Mutating a minibinder against a Bacteroidales Ig-like domain-containing protein

The target is an Ig-like domain-containing protein from Bacteroidales.

Target sequence: MNSASYIKLWNSGTSVNDEVQTFDLLSYEYKLEKPASVNGQVTGQTQGGNVVCMISGFPASTLLKWMFDGYLLKDAEIFDSLTGTRINVKEAKCSDFKIQVNKRKNQVIFHLSAMVLDFGDSCFSRP

Starting binder sequence: DDDYKRITIELEITRGGKTIVERIVEFEIDPDGPVKVYIRRRTYRRDDDDEEEEVEEEYEEFEIKLNEDELVELALKILRRFRRLLRRLD

Backbone model:
């Protein structure tokens, strides 16, 4: 296998080549929704920007800093090797961070909330 | 908008498919308030036939005033302690 699914993270406003952290991505999930009226008709702008990621390994201190620092924003690149999907994430905050320690290796589940999710052919941006 | 953040570190140790130790440390970060820390510890003791089970449980809740770098270091210390406990008991 020449590639695996990953997430790359770096501080917003920095070069991708500087201080980039890459993690093996076990899974990811996002949801984009349009608000609906009581009749089920679409009534507003698409809502979303939240992604839940699961990675393997021990979190680096810089990832924990992202969680504890209320003002630190990161950009990300998510690549799903099974589908070839690539998502570019801009100005994300991390809001929920769970580290599971058990007889398997550490797993980290984190929630990010982004200003921009860019799928290449479509793009979500917060107003 | 006041975004609420939660960092949870969980340890679970099993023996024979049954949980013998659980530890949870949770940091609750409110931009307008102090960091709250919740700690739960459970230890299970069983006879061979599981007829009698003893559960020891402790729960603590307190606030801390640490800067972000100190919080990162505390989280890393907890992680290292949990991994040592896992190696010793598993």

Every structure here is computed, and every binding outcome is inferred from those models rather than measured.

Round 1. With binder mutations Arg6 to Gln and Glu12 to Asp, the predicted binding outlook is negative. Arg6, in the binder's first strand, makes backbone hydrogen bonds with target Ser95 and Phe97 and a salt bridge with target Asp96. Neutral Gln keeps only the Phe97 pairing, while Asp12 preserves the backbone bond to target Val101. The lost charge pair may contribute, and the starting design remains the current lead.

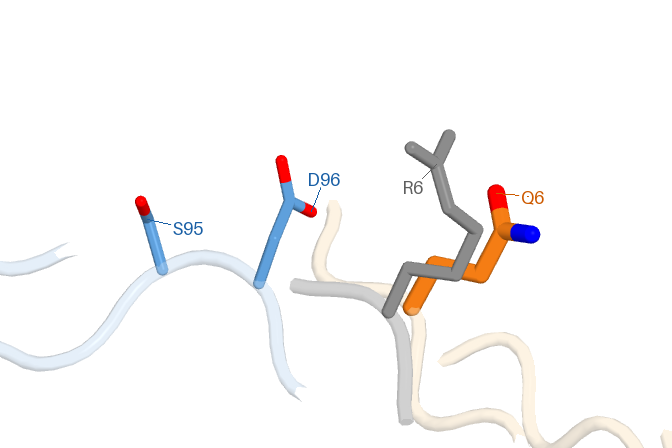
Arg6 to Gln near target Ser95 and Asp96, with the old side chain gray, the new one orange and target residues blue. Here and below, any dashes link polar atoms that lie close in one sampled model; the text goes by what most predictions agree on, which may be fewer bonds.

Round 2. The binder carrying Phe27 to Tyr and Leu86 to Ile is predicted to underperform the current lead. Tyr27, in the second strand, still meets target Phe68. Ile86, in the helix, keeps target Asn102 and Lys103 and adds Val101, but binder Leu79 loses target Pro59. A branched side chain less suited to a helix could be responsible, as could the added hydroxyl.

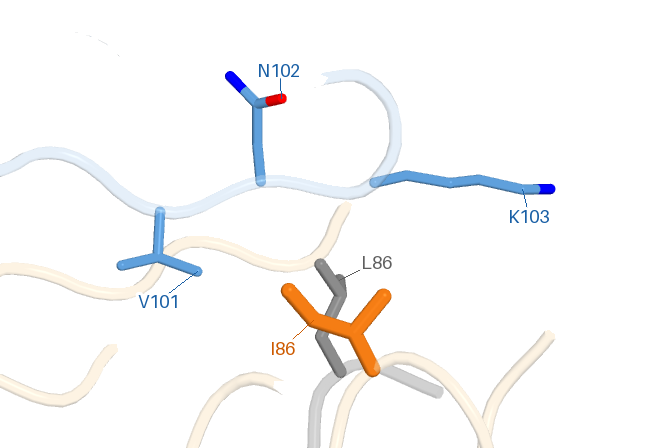
Leu86 to Ile, with target Val101, Asn102 and Lys103.

Round 3. Next come Lys5 to Arg and Pro31 to Asp, and predicted binding improves. Lys5, in the first strand, hydrogen-bonds to the backbone of target Met67, Asp69 and Cys94. Arg instead bonds to the Met67 and Phe68 backbone and lies against Gly70. Its broad guanidinium group plausibly suits these carbonyls. Loop position 31 makes no steady contact before or after, though an indirect effect is possible. Both mutations enter the current lead.

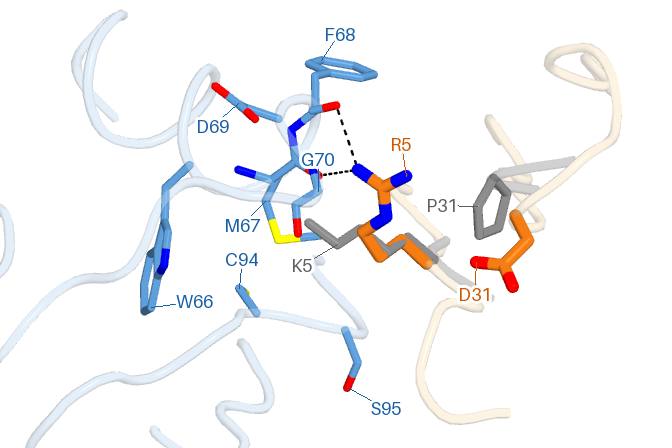
Lys5 to Arg and Pro31 to Asp, with target Trp66 through Gly70, Cys94 and Ser95.

Round 4. Given Glu10 to Val and Leu71 to Ile, the binder is expected to bind far worse. Val10 keeps the first strand's backbone bonds to target Ile99 and Val101, but trades packing and a salt bridge with Lys98 for contact with Gln100. Helix residue Ile71 still touches target Phe68, while binder Arg5 and Leu11 each lose a contact. Either mutation could account for the drop.

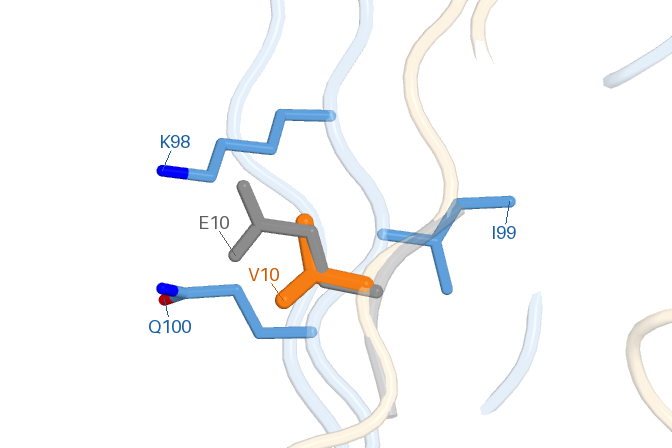
Glu10 to Val, with target Lys98, Ile99 and Gln100.

Round 5. For this binder, Asp3 to Ala with Arg83 to Leu is predicted to be binding-neutral. Ala3 gives up a loop salt bridge to target Lys93, and Leu83 takes over arginine's contact from the helix to target Phe58. This suggests that the bridge is dispensable and that a hydrocarbon chain suffices at 83. Neither mutation is kept.

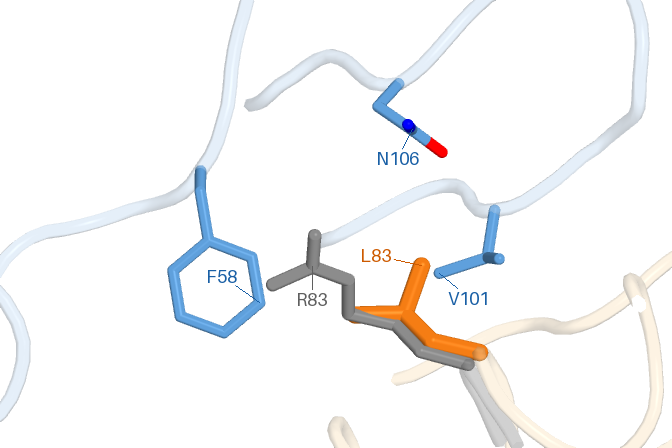
Arg83 to Leu, with target Phe58, Val101 and Asn106.

Round 6. For Ile7 to Ala and Asp90 to Asn, the computed outlook is neutral. Ile7 reaches from the first strand to target Met67, Phe68 and Phe97, and Ala retains only the two aromatic contacts. At the binder's C-terminus, Asn90 only grazes target Lys103, which Asp rests against. Bulk at position 7 seems unnecessary despite its hydrophobic surroundings. The current lead stands.

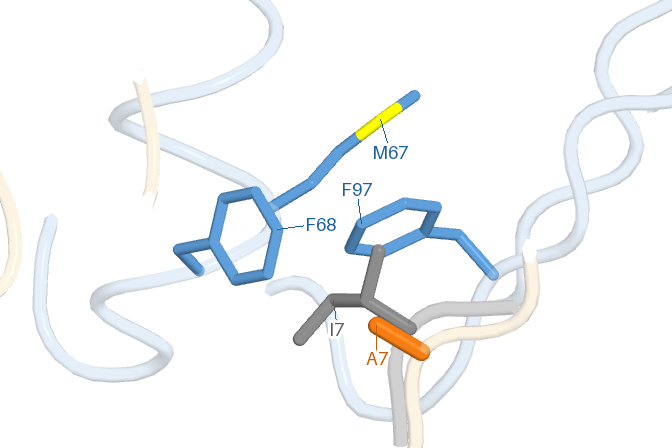
Ile7 to Ala, with target Met67, Phe68 and Phe97.

Round 7. The variant with Thr8 to Glu and Ala75 to Leu falls far short of the current lead in predicted binding. Glu8 keeps threonine's backbone bonds to target Phe97 and Ile99 and its contact with Lys98. Leu75, in the helix, adds target Leu64 to alanine's contact with Phe68, yet binder Asp3, Arg5 and Glu10 all lose interactions. The larger residue may crowd the interface, or losing a strand-favoring threonine may hurt.

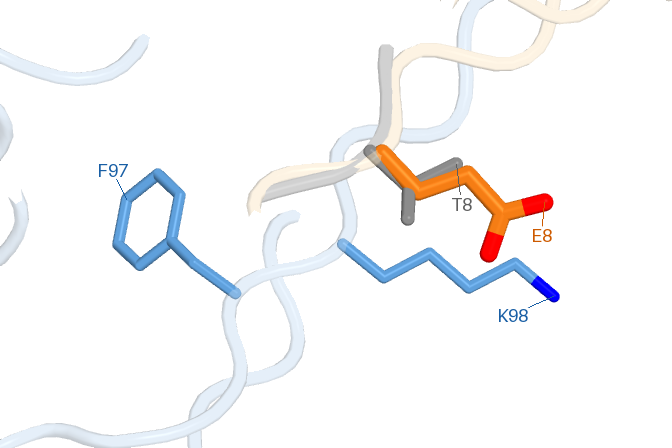
Thr8 to Glu, with target Phe97 and Lys98.

Round 8. The mutations are Arg5 to Tyr and Glu10 to Gln, and predicted binding worsens sharply. Tyr5 bonds to the backbone of target Gly70 and touches Ser95, abandoning arginine's bonds to Met67 and Phe68. Gln10 stays against target Lys98, with a hydrogen bond replacing the salt bridge. Tyrosine's single hydroxyl is probably a poor substitute for arginine's several donors, although two charges disappear together.

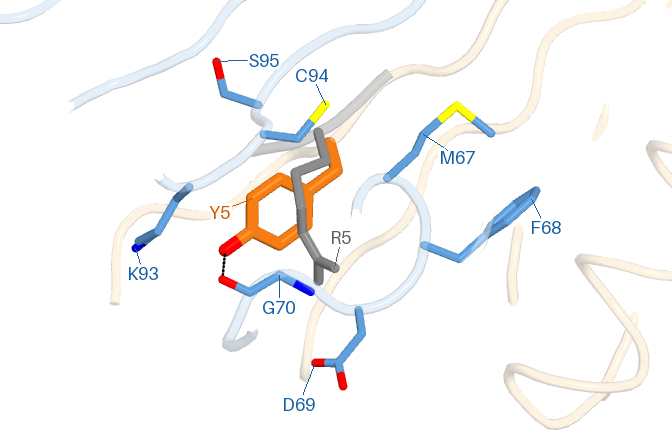
Arg5 to Tyr, with target Met67 through Gly70 and Lys93 through Ser95.

Round 9. If the binder receives Ile9 to Gln and Phe82 to Tyr, it is predicted to bind worse. Strand position 9 only brushes target Ile99 either way, and helix position 82 loses its faint contact with target Val101. Elsewhere, contacts are both gained and lost. The direct contacts explain little, but added polarity may disturb packing between the binder's strand and helix.

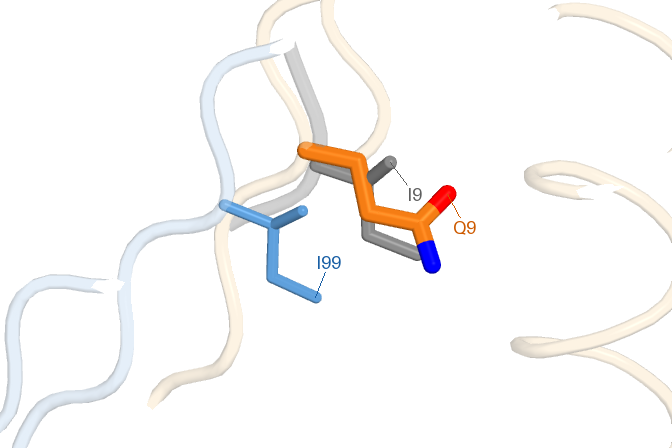
Ile9 to Gln, with target Ile99.

Round 10. Together, Leu11 to Gly and Arg83 to Pro hinder modelled binding. Gly11 gives up most of leucine's contact with target Val101, and Pro83 meets Val101 instead of Phe58. Binder Glu10 also loses its salt bridge to target Lys98. Glycine tends to loosen a strand and proline to disrupt a helix, so both are plausible causes.

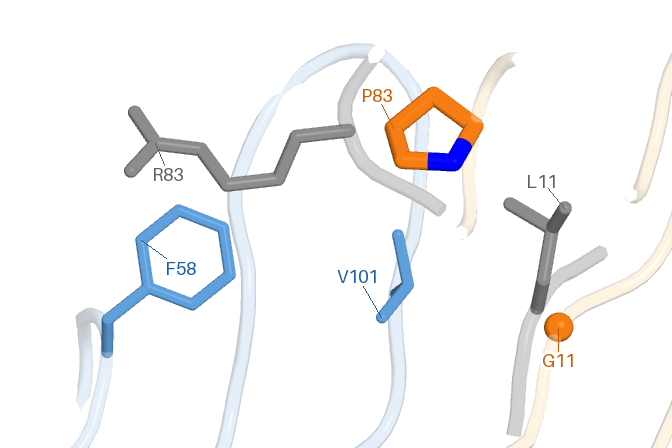
Arg83 to Pro and Leu11 to Gly, with target Phe58 and Val101.

Round 11. With Asp1 to Ser and Ile7 to Gly, the predicted outlook is positive. Position 1 has no steady contact in either form. Gly7 sheds isoleucine's contacts with target Met67 and Phe68 and only skims Phe97. Binder Arg5 gains a backbone bond to target Cys94, and binder Asp31 now bonds to the target's Gly70 backbone and meets Tyr71, while binder Arg6 loses its bond to target Ser95 and its salt bridge. Removing bulk may let this end of the binder settle closer, though the mutations are not tested separately. Both join the current lead.

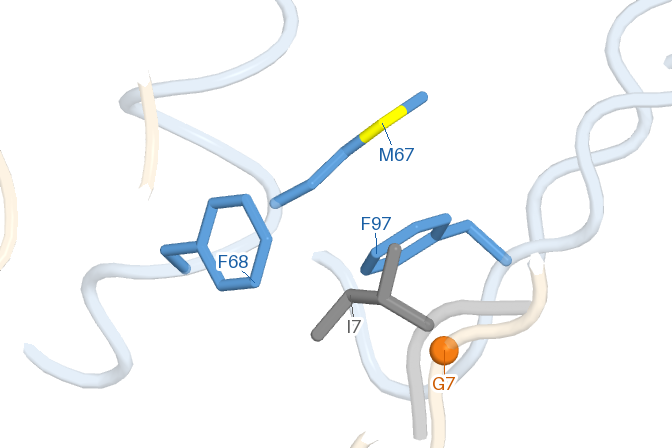
Ile7 to Gly, with target Met67, Phe68 and Phe97.

Round 12. A binder bearing Arg5 to Lys and Ile9 to Gln is predicted to underperform the current lead by a wide margin. Lys5 keeps backbone bonds to target Met67 and Cys94 but swaps Phe68 for Asp69, and binder Asp31 loses its bond to target Gly70. Gln9 still contacts target Ile99. The result fits a preference for Arg5, but Gln9 also appears in the decline of round 9.

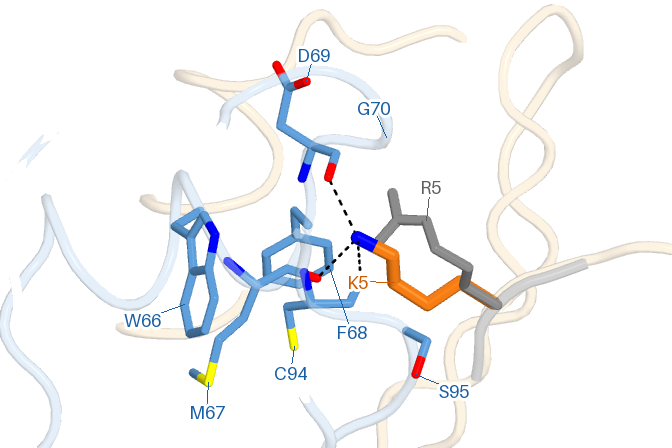
Arg5 to Lys, with target Trp66 through Gly70, Cys94 and Ser95.

Round 13. Here the mutations are Glu10 to Leu and Leu86 to Tyr, and predicted binding holds. Leu10 loses the salt bridge but lies against target Lys98 and Gln100, and Tyr86 keeps target Asn102 and Lys103. Binder Arg83 gains backbone bonds to those last two, while binder Glu12 loses its bond to target Val101. Unless these gains mask a cost, charge at 10 is optional, which points toward the partner mutations in rounds 4 and 8. The current lead is unchanged.

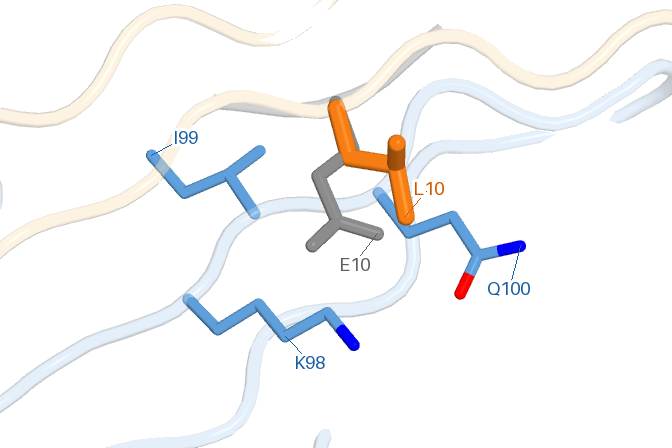
Glu10 to Leu, with target Lys98, Ile99 and Gln100.

Round 14. Given Leu11 to Ile and Glu12 to Asp, the binder is expected to bind worse. Ile11 largely loses leucine's contact with target Val101, while Asp12 keeps its backbone bond there. Leucine's shape may reach Val101 better. However, Asp12 also accompanies the decline in round 1, and aspartate is generally a poor strand former.

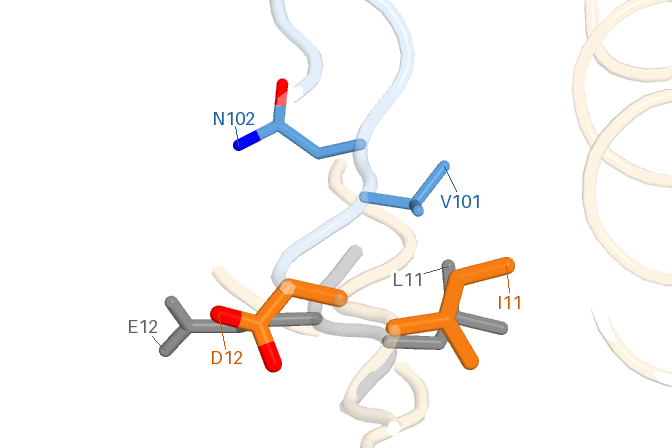
Glu12 to Asp and Leu11 to Ile, with target Val101 and Asn102.

Round 15. The helix mutations Leu71 to His and Leu79 to Met greatly hinder predicted binding. His71 still meets target Phe68, and Met79 adds target Leu64 to leucine's contacts with Phe58, Pro59 and Ile99. Binder Glu10 and Glu68 lose packing against target Lys98 and Lys65, respectively. Since Ile71 also accompanies a large drop, leucine's particular fit beside target Phe68 may matter, though Met79 could share responsibility.

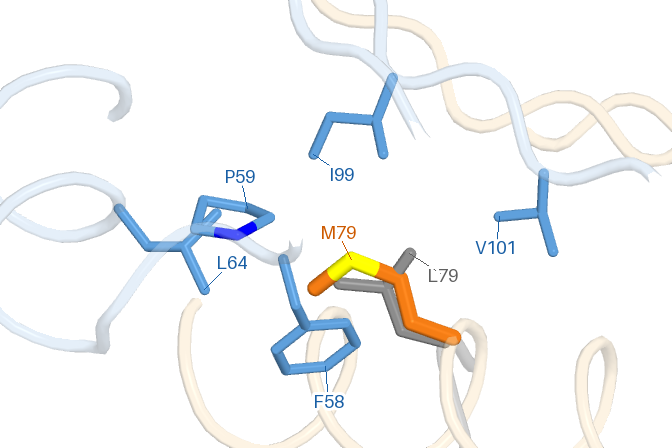
Leu79 to Met, with target Phe58, Pro59, Leu64, Ile99 and Val101.

Round 16. For Leu76 to Glu and Asp90 to Asn, the computed outlook is neutral. Glu76, in the helix, loses target Phe58, keeps Leu64 and gains a hydrogen bond to Ser61. Asn90 retains the contact with target Lys103. The new polar bond may offset the lost hydrophobic contact. Neither mutation is carried forward.

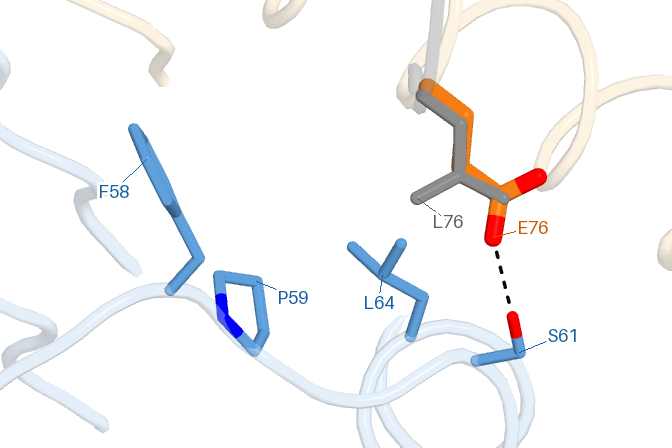
Leu76 to Glu, with target Phe58, Pro59, Ser61 and Leu64.

Round 17. The variant with Gly7 to Ile and Leu79 to Val trails the current lead in predicted binding. Ile7 regains target Met67, Phe68 and Phe97, and binder Arg6 recovers its salt bridge. However, the round 11 gains of binder Arg5 and Asp31 vanish, supporting the idea that bulk at 7 prevents them. The shorter Val79 also loses target Pro59, which may add to the cost.

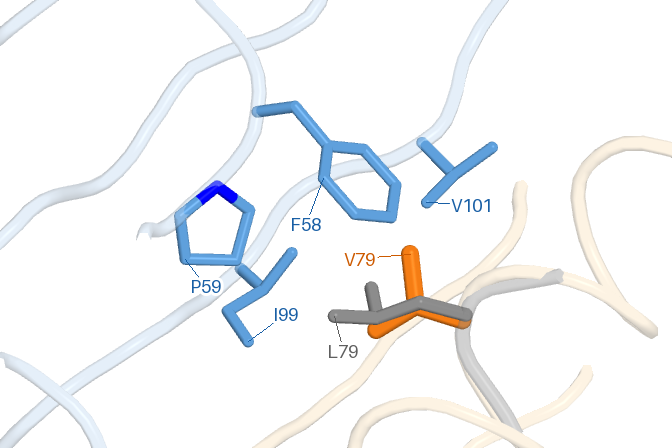
Leu79 to Val, with target Phe58, Pro59, Ile99 and Val101.

Round 18. Next are Asp32 to Glu and Ala75 to Lys, and predicted binding worsens greatly. Glu32 loses the loop's aspartate hydrogen bond to target Tyr71. The pose shifts, with Lys75 meeting target Phe58 instead of Leu64 and Phe68. As with Leu75, a larger side chain may not fit where alanine sits, and lysine also brings charge to a hydrophobic surface.

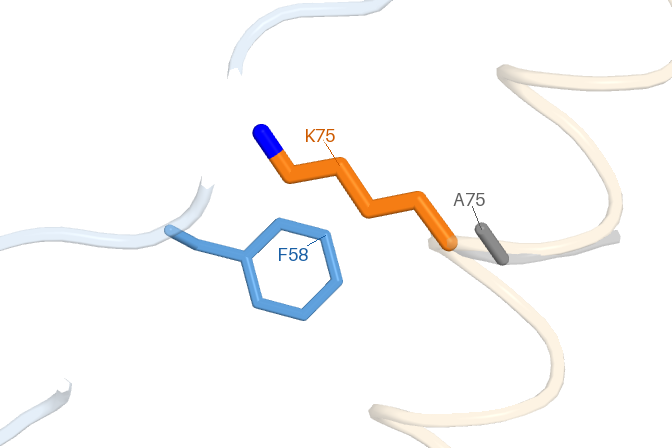
Ala75 to Lys, with target Phe58 and the old binder laid onto the new pose.

Round 19. If the binder is given Gly7 to Asp and Ile9 to Met, it is predicted to bind far worse. Beforehand, Gly7 lightly touches target Phe97 and Ile9 rests against target Ile99. The variant cannot be placed reliably, so its contacts are unknown. A carboxylate facing target Met67, Phe68 and Phe97 would plausibly be costly, but Met9 may also contribute.

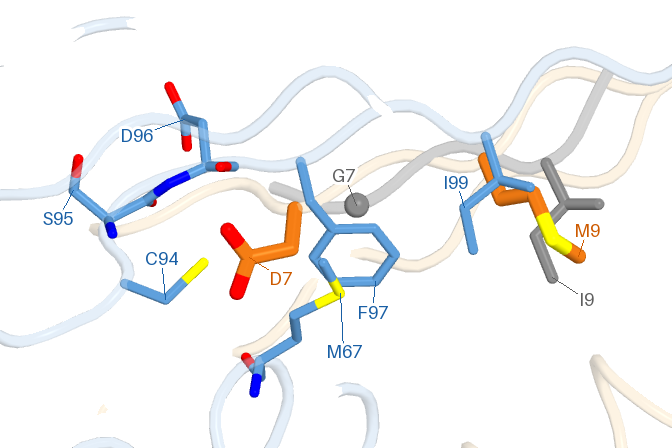
Ile9 to Met and Gly7 to Asp laid onto the earlier design's pose, with target Met67, Cys94 through Phe97 and Ile99.

The best design overall comes from round 11 and carries Asp1 to Ser, Lys5 to Arg, Ile7 to Gly and Pro31 to Asp. It is predicted to bind far better than the start, with a confidently modelled interface.

Final binder sequence: SDDYRRGTIELEITRGGKTIVERIVEFEIDDDGPVKVYIRRRTYRRDDDDEEEEVEEEYEEFEIKLNEDELVELALKILRRFRRLLRRLD

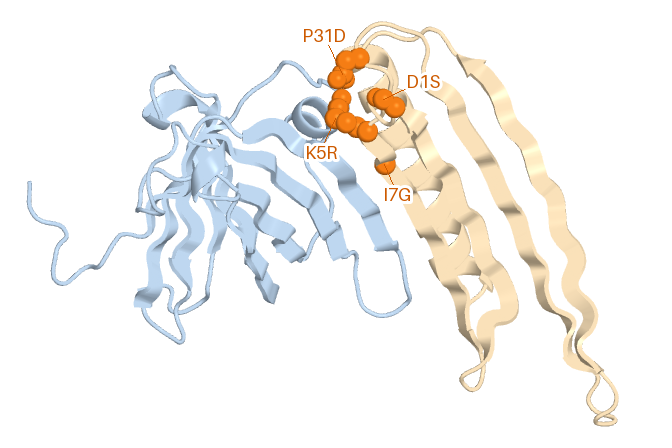
The final complex, with the target pale blue, the binder pale orange and side chains that differ from the start as orange spheres.

Because every round pairs two mutations, single-position preferences remain inferences. The predictions favor a binder strand whose residues 6, 8, 10 and 12 pair through the backbone with target Phe97, Ile99 and Val101. Along it, they favor Arg5 for the backbone of target Met67, Phe68 and Cys94, minimal bulk at 7, and hydrophobic Ile9 and Leu11 against target Ile99 and Val101. Position 10 accepts Glu or Leu alongside target Lys98. In the loop, binder Asp31 and Asp32 supply hydrogen bonds to target Gly70 and Tyr71.

On the target's hydrophobic surface, the models favor binder Phe27, Ile29 and Leu71 around target Phe68, a small Ala75 against target Leu64 and Phe68, and Leu79 against target Phe58, Pro59 and Ile99. Binder positions 3, 76, 83, 86 and 90 each tolerate at least one alternative. The predictions argue against bulk or charge at 7 and 75, a polar residue at 9, Asp at 12, replacing the leucines at 11, 71 and 79, and proline within the helix.